Interviewer: A lone tryptophan lies among the methionines and aromatic rings of this largely helical site, on a tetratricopeptide repeat family protein. The binder is a 79-residue minibinder.

The target sequence is: MSDSSNIDIYNADLSSGVTAFDTKNFTMAYQLLAPLATKGNAEALWRVGMMQMNGLGMVENQPLGFENFLQAAGKGHAFAHHMLGVAYMTGEGVEKDIIQSIEWFKKGAKFGISGPMYTLGMLFEDGKEVKQDLEKAQFWFDKADRVSL

The starting binder is: MFFDLSLIDEDDESNSLVRISVKFFNSPRFSELPLPEDRMLFFYQLKMITRKFLGGVDEELAEELLDYVDKREDEVNAQ

Backbone model:
């Protein structure tokens, strides 16, 4: 009974925290999600990371946001992989490293989400961060298009 | 709504990620994304890129692009 009650409160706080985040009530989102992130909830870790990385309702803390993305990714959170790719691509919260960026985007792609695939396509098409490779660019764009259908 | 790519200097290598990201936002690939989460990721990706590479270099363009991203997000979420 009390364990079931605690699970219901835990899930309600997660749902409310996600809704608060999605409606840009970042103060409430942090209040609800931060304790869940401390307990290792992957969705909470990712969204707290987003708030820290981008200064949403709080003073920006990019290194801490990056660490929360790492924890979320370690628990299998697909979108955290995308954000790790972006962090390494830009050097936000971590030293810029395009090789690591590509590896994190590839890991995200294995979860079947299109964001990392489109971003890989853009990187190979552009040719400024990596040597231009239009065949690889087309491969990643085609893969992303199939998932987005 | 589209962002005018001619505002982003092609010859400045530091603008490359900004320019290709805006090209993606102007394309059917972005407008046809089915999941809100995929769209949200790209909104934040473009904001992060804009702040990193245009902030402190071309503040007026950075502010214009950030405003575009917010307006585009509102447009997409209203549909």

How do they meet?

Designer: The structures and effects I describe all come from computation, with no experiment behind them. The binder's third helix runs from the target's Trp46 and Phe79 past His82 toward Glu92. Its first helix lies against the target's Met122 and Asp126, while its Arg29 and Glu73 form salt bridges with the target's Asp145 and Lys24.

Interviewer: Each trial modifies the best design so far. What happens with F24W, R29M, F42H and K52H together?

Designer: Predicted affinity is far lower, and no reliable pose emerges. Binder Phe24, Arg29 and Phe42 all originally touch the target's Tyr118, so these substitutions may disturb a shared patch, besides removing the charge that pairs with target Asp145. I cannot single out a cause.

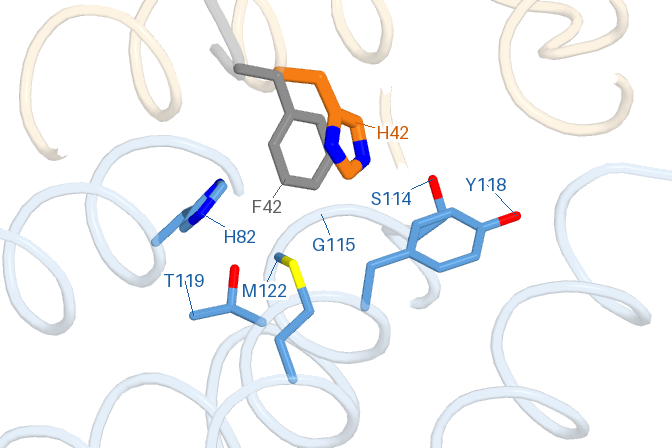
F42H is shown near target His82, Gly115 and Tyr118, with the old side chain gray, the new one orange and target residues blue. Each close-up shows one of several predicted models, with close polar atoms joined by dashes; the discussion ignores those that don't recur across predictions.

Interviewer: What about M48Y, in the third helix?

Designer: The modelled interface improves. Tyrosine keeps methionine's packing against the target's Met53, Asn54, Met83, Val86 and Glu92, reaches Thr90 as well, and hydrogen-bonds to Asn54. A ring with a polar tip seems to suit this mixed surface, although the binder's first helix also gains hydrogen bonds to target Asp126. This becomes the best design so far.

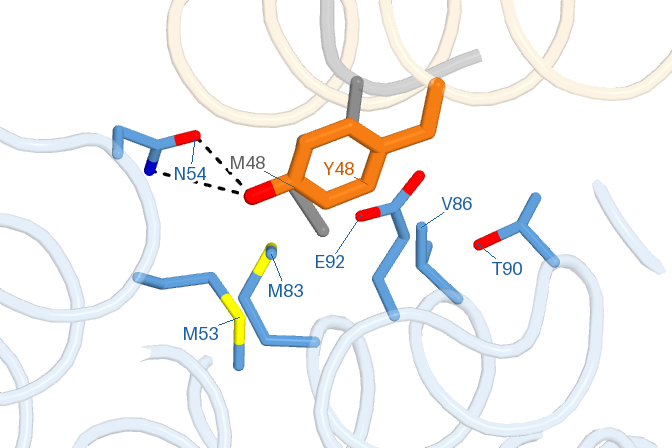
M48Y is shown with target Met53, Asn54, Val86, Thr90 and Glu92.

Interviewer: And combining E13I, S21L, L33F and F42Y?

Designer: The modelled interface deteriorates sharply, leaving no trustworthy pose. Binder Phe42 sits against the target's His82 and Gly115, where an added hydroxyl might not fit, but the other substitutions could equally be responsible.

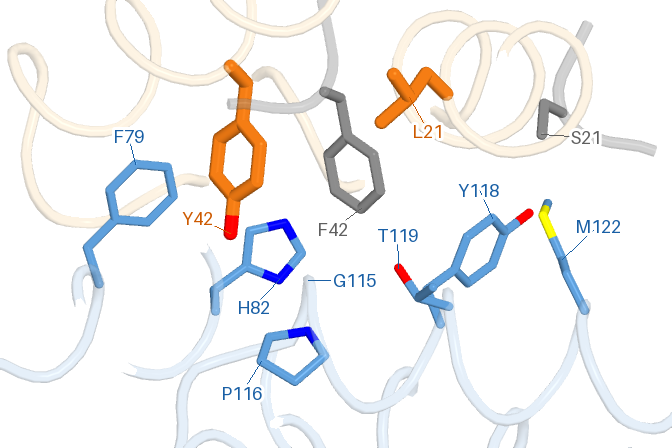
F42Y and S21L are shown near target His82, Gly115, Tyr118 and Met122.

Interviewer: How do S16E, L17N, R29H and L33F fare?

Designer: Predicted affinity is much lower, again without a dependable pose. Glutamate would put a negative charge where binder Ser16 hydrogen-bonds to target Asp126, and histidine is a poor replacement for arginine opposite target Asp145. Both are plausible costs, but neither is tested separately.

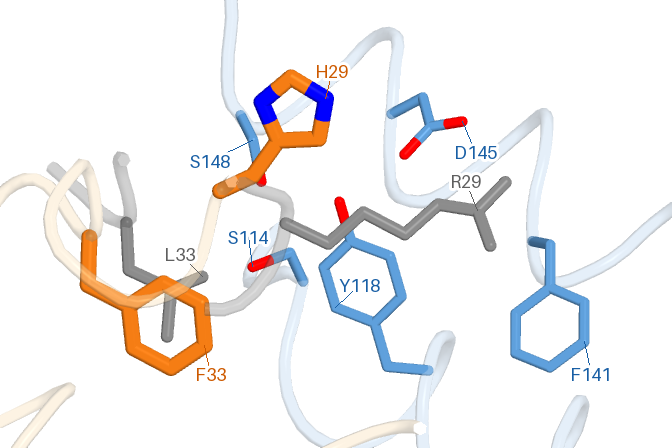
R29H and L33F, laid onto the earlier design's pose, are shown with target Tyr118, Phe141 and Asp145.

Interviewer: What does L17P do in the first helix?

Designer: Predicted affinity is far lower. Binder Leu17 packs against the target's Met122 and Asp126 and makes a backbone hydrogen bond to Asp126, whereas proline only grazes target Glu129. Proline has no backbone amide hydrogen and can distort a helix, which probably contributes. A new salt bridge from binder Arg19 to target Asp126 does not compensate.

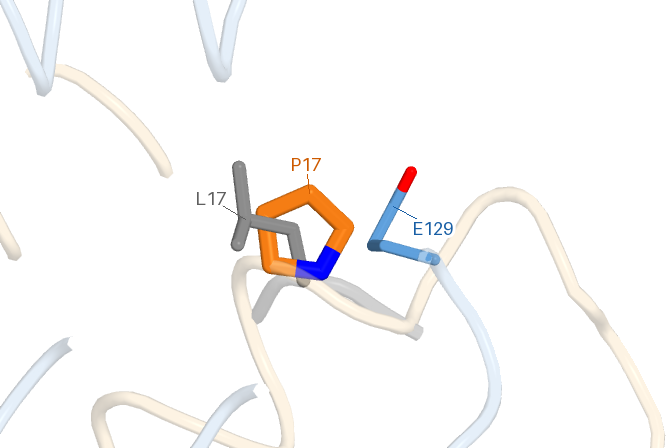
L17P is shown near target Glu129, with the old binder laid onto the new pose.

Interviewer: And I20L, a turn along that helix?

Designer: Predicted affinity is essentially unchanged. Leucine keeps isoleucine's contacts with the target's Glu125 and Asp126 but loses Met122, so the exact branching seems unimportant. Isoleucine stays.

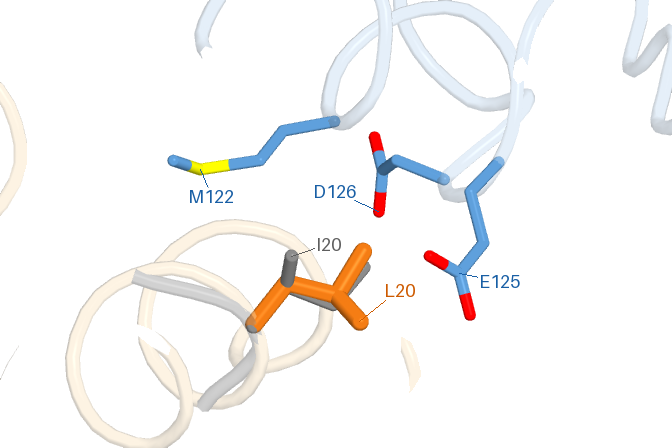
I20L is shown beside target Met122, Glu125 and Asp126.

Interviewer: What comes of Y48R?

Designer: The modelled interface deteriorates. Arginine keeps the hydrogen bond to target Asn54 and forms a salt bridge with target Glu92, but gives up the ring's packing on Met53, Met83, Val86 and Thr90. In this setting, the charge pair apparently cannot repay the lost packing.

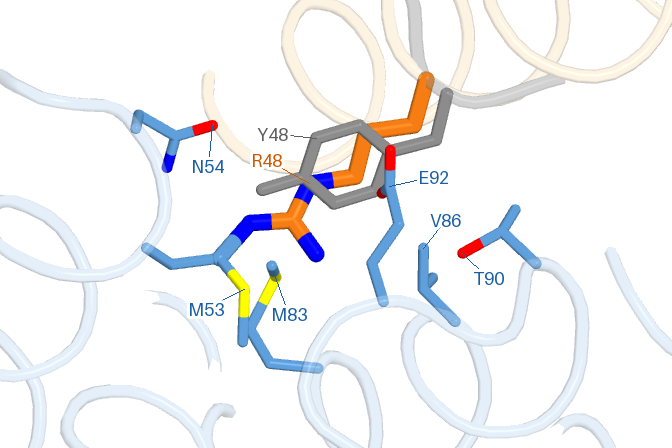
Y48R is shown with target Met53, Asn54, Met83, Val86 and Glu92.

Interviewer: Take E13R, I20L, F24Y and E73K together.

Designer: Predicted affinity is much lower. Binder Arg13 pairs with target Glu129 but approaches the positive target Lys96, and binder Lys73 replaces a salt bridge to target Lys24 with like charges. Binder Tyr24 also loses phenylalanine's contact with target Met122. Repulsion and reduced packing may both contribute.

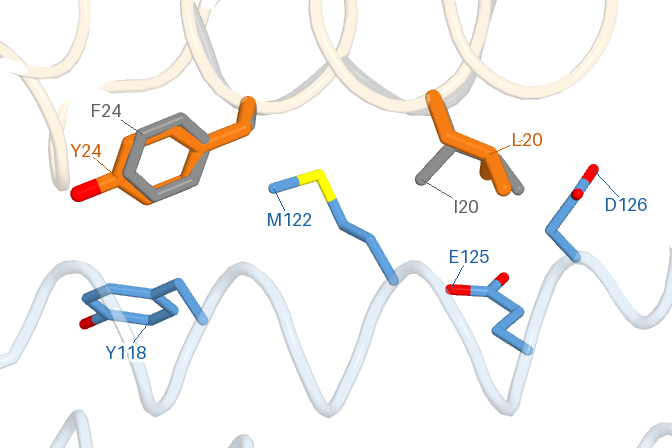
I20L and F24Y are shown with target Tyr118, Met122, Glu125 and Asp126.

Interviewer: What about M40L, L41Y, Q45S and Y48K, all in the third helix?

Designer: The modelled interface deteriorates greatly. Binder Leu40 loses target Trp46, Tyr41 loses target Met50 and His82, and the short Ser45 lacks glutamine's hydrogen bonds to target His82 and Thr119. Binder Lys48 pairs with target Glu92 but covers much less than tyrosine. The losses run along the helix, so no one substitution can be blamed.

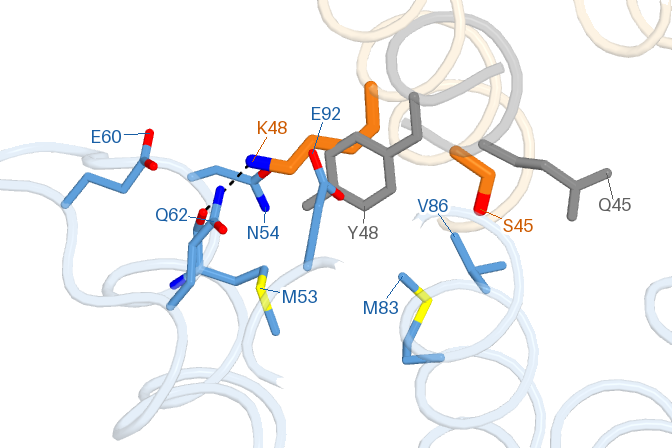
Y48K and Q45S are shown near target Met53, Met83, Val86 and Glu92.

Interviewer: And S21F, D38L, L41I and Y48R?

Designer: Predicted affinity is higher, and all four are carried into the best design so far. Binder Ser21 hardly reaches target Met122, whereas phenylalanine packs against it and against Met89 and Thr119. Binder Leu38 rests on the target's Phe79 and Gly115, which aspartate only brushes. Binder Ile41 keeps most of leucine's contacts, and Arg48 pairs with target Glu92 while touching Met53 and Asn54. Since Y48R alone is unfavorable, I suspect the added hydrophobic packing matters, but this trial cannot divide the credit.

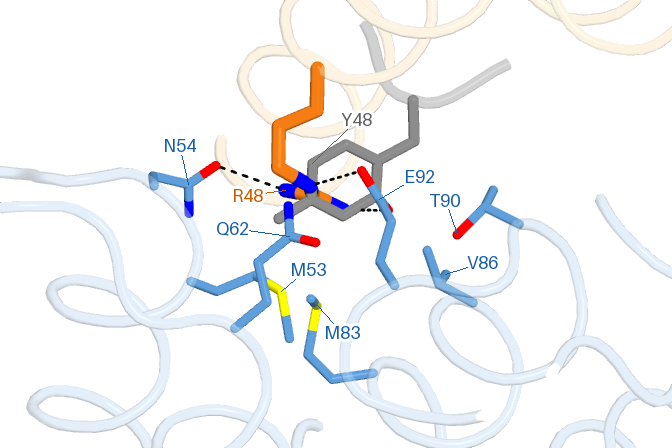
Y48R is shown with target Met53, Asn54, Gln62 and Glu92.

Interviewer: What does E13R do by itself?

Designer: The modelled interface holds about level. Binder Glu13 has no stable contact in this design, while arginine touches target Lys128 and hydrogen-bonds to its backbone. These peripheral contacts seem to add little, and glutamate is kept.

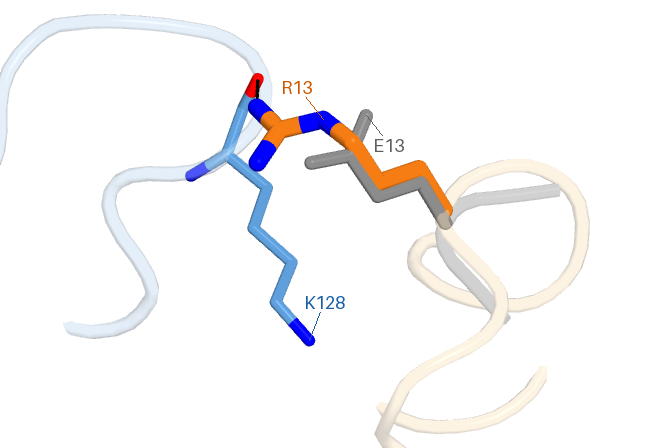
E13R is shown next to target Lys128.

Interviewer: And G56P, at the end of the third helix?

Designer: Predicted affinity barely moves. Neither residue makes a lasting contact with the target, which may explain why proline is tolerated here. Glycine stays.

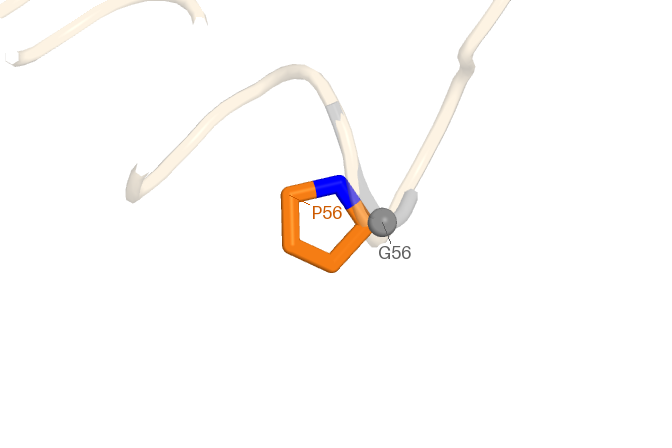
G56P is shown with no target residue close enough to be drawn.

Interviewer: How does I20M compare?

Designer: Predicted affinity is about the same. Methionine keeps the contacts with the target's Met122 and Asp126 and adds Leu123. As with leucine, another medium-sized hydrophobic side chain seems to serve, but it is not adopted.

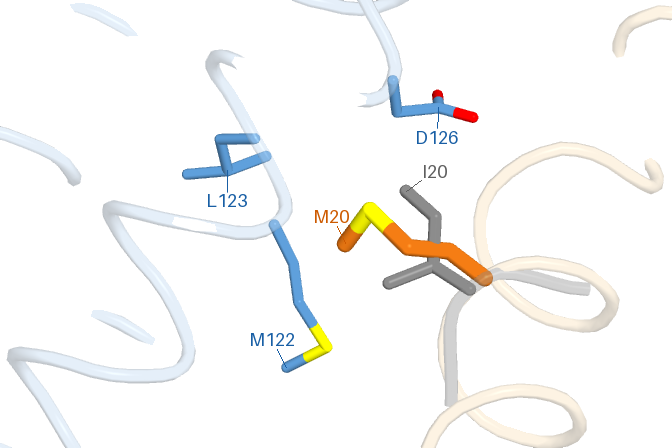
I20M is shown with target Met122, Leu123 and Asp126.

Interviewer: What follows from I20W, K23A, F24L and R48Y?

Designer: The modelled interface deteriorates severely, and the binder cannot be placed with confidence. Tyrosine is favorable at binder position 48 in an earlier design, so I suspect the first helix, where a bulky tryptophan and a lost ring may upset packing around target Met122. Without a pose, that remains a guess.

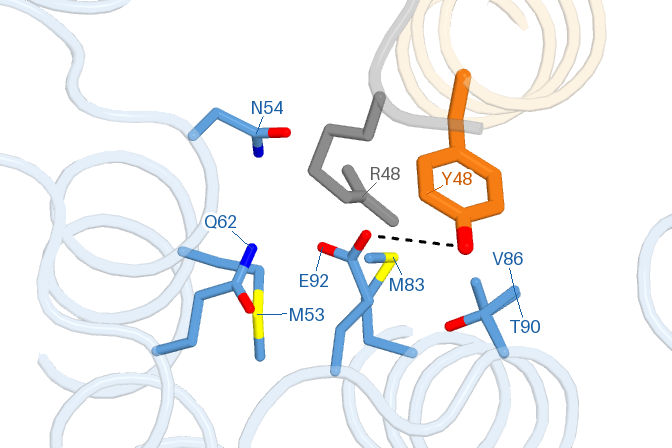
R48Y is shown near target Met53, Asn54, Val86 and Glu92.

Interviewer: And F42Q alone?

Designer: Predicted affinity is far lower. Binder Phe42 packs against the target's His82 and Gly115, while glutamine only skims His82, and the binder's nearby loop loses contact with target Tyr118, Ser148 and Phe79. A flat, nonpolar ring probably fits the space beside that glycine. This is consistent with the histidine and tyrosine variants, although those come with other substitutions.

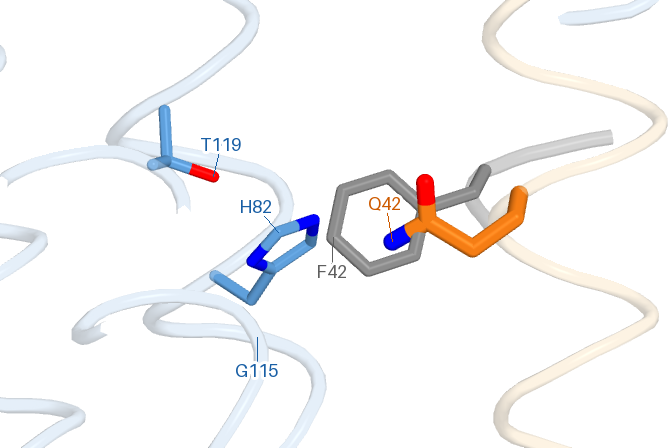
F42Q is shown with target His82, Gly115 and Thr119.

Interviewer: What about F24Y, L35V, Q45I and R48A?

Designer: The modelled interface deteriorates. Binder Tyr24 and Ile45 keep their predecessors' contacts, but Val35 loses target Leu149, and Ala48 gives up the hydrogen bond to target Asn54 and the salt bridge to Glu92. The shortened side chains are likely contributors, though neither is isolated.

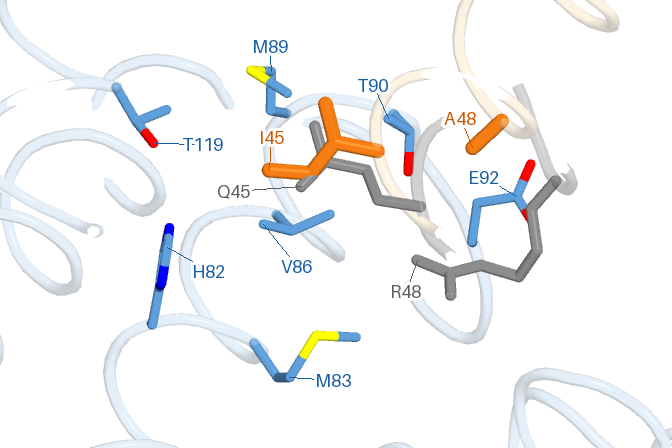
R48A and Q45I are shown near target Val86, Thr90 and Glu92.

Interviewer: What is the effect of F21L in the binder?

Designer: Predicted affinity is lower. Leucine retains target Met122 but no longer reaches Met89 or Thr119. This single substitution suggests that the ring's reach matters, and supports a role for S21F in the earlier gain.

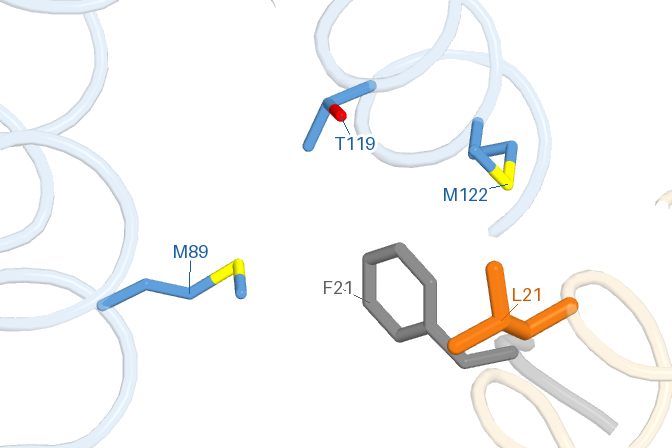
F21L is shown with target Met89, Thr119 and Met122.

Interviewer: And F53Y, in the third helix?

Designer: The modelled interface deteriorates. Binder Phe53 lightly touches target Thr90, while tyrosine brushes target Lys96 and Glu129 instead. Such faint contacts explain little, but binder Leu17 and Ile49 also lose Thr90, so the hydroxyl may unsettle neighboring packing.

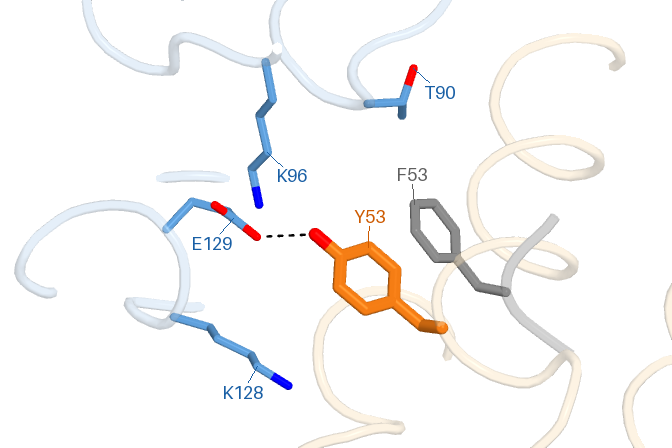
F53Y is shown near target Thr90, Lys96 and Glu129.

Interviewer: What about E73A, in the fourth helix?

Designer: Predicted affinity is roughly unchanged. Alanine removes the salt bridge to target Lys24, and the one between binder Arg29 and target Asp145 disappears too. Neither seems essential, perhaps because water competes for such charges. Glutamate is retained.

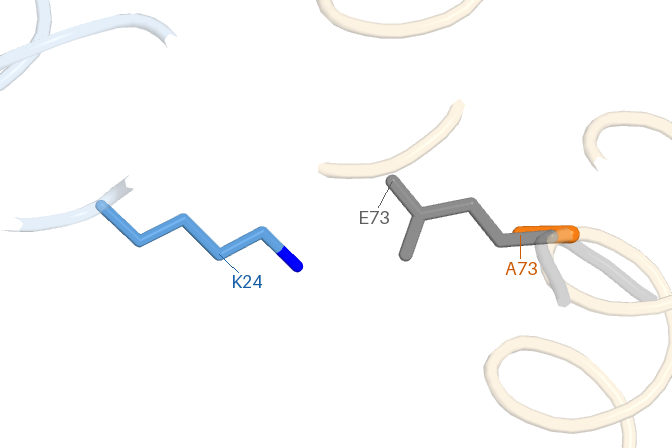
E73A is shown with target Lys24.

Interviewer: Which design is best overall?

Designer: The one carrying S21F, D38L, L41I and M48R relative to the start. Its predicted affinity is far higher than the starting binder's, and its interface is modelled with confidence.

Its sequence is: MFFDLSLIDEDDESNSLVRIFVKFFNSPRFSELPLPELRMIFFYQLKRITRKFLGGVDEELAEELLDYVDKREDEVNAQ

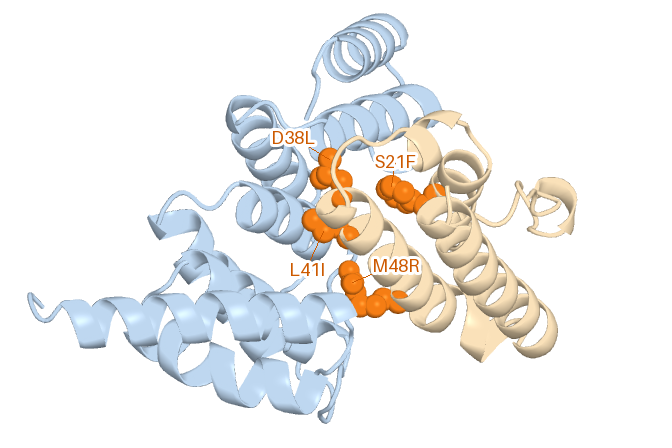
The final complex is shown with the target pale blue, the binder pale orange and the side chains that differ from the start as orange spheres.

Interviewer: So what does this target want from a binder?

Designer: The predictions favor broad hydrophobic packing from the first and third helices. The clearest preferences are phenylalanine at binder position 42, against target His82 and Gly115, and at position 21, spanning target Met89, Thr119 and Met122. Binder Leu38, Met40 and Ile41 cover the region around target Trp46 and Phe79, and Phe24 lies on target Tyr118 and Met122, though their separate contributions are untested.

Binder position 48 appears to want a long side chain that combines packing with a hydrogen bond to target Asn54. Tyrosine is favored in the direct comparison, and arginine belongs to the best design only alongside other substitutions. Position 20 accepts isoleucine, leucine or methionine, while the single substitutions at 13, 56 and 73 make little difference.

The predictions argue against proline at binder position 17, glutamine at 42, a smaller side chain at 21 and tyrosine at 53. They also caution against giving up close packing merely to gain a salt bridge.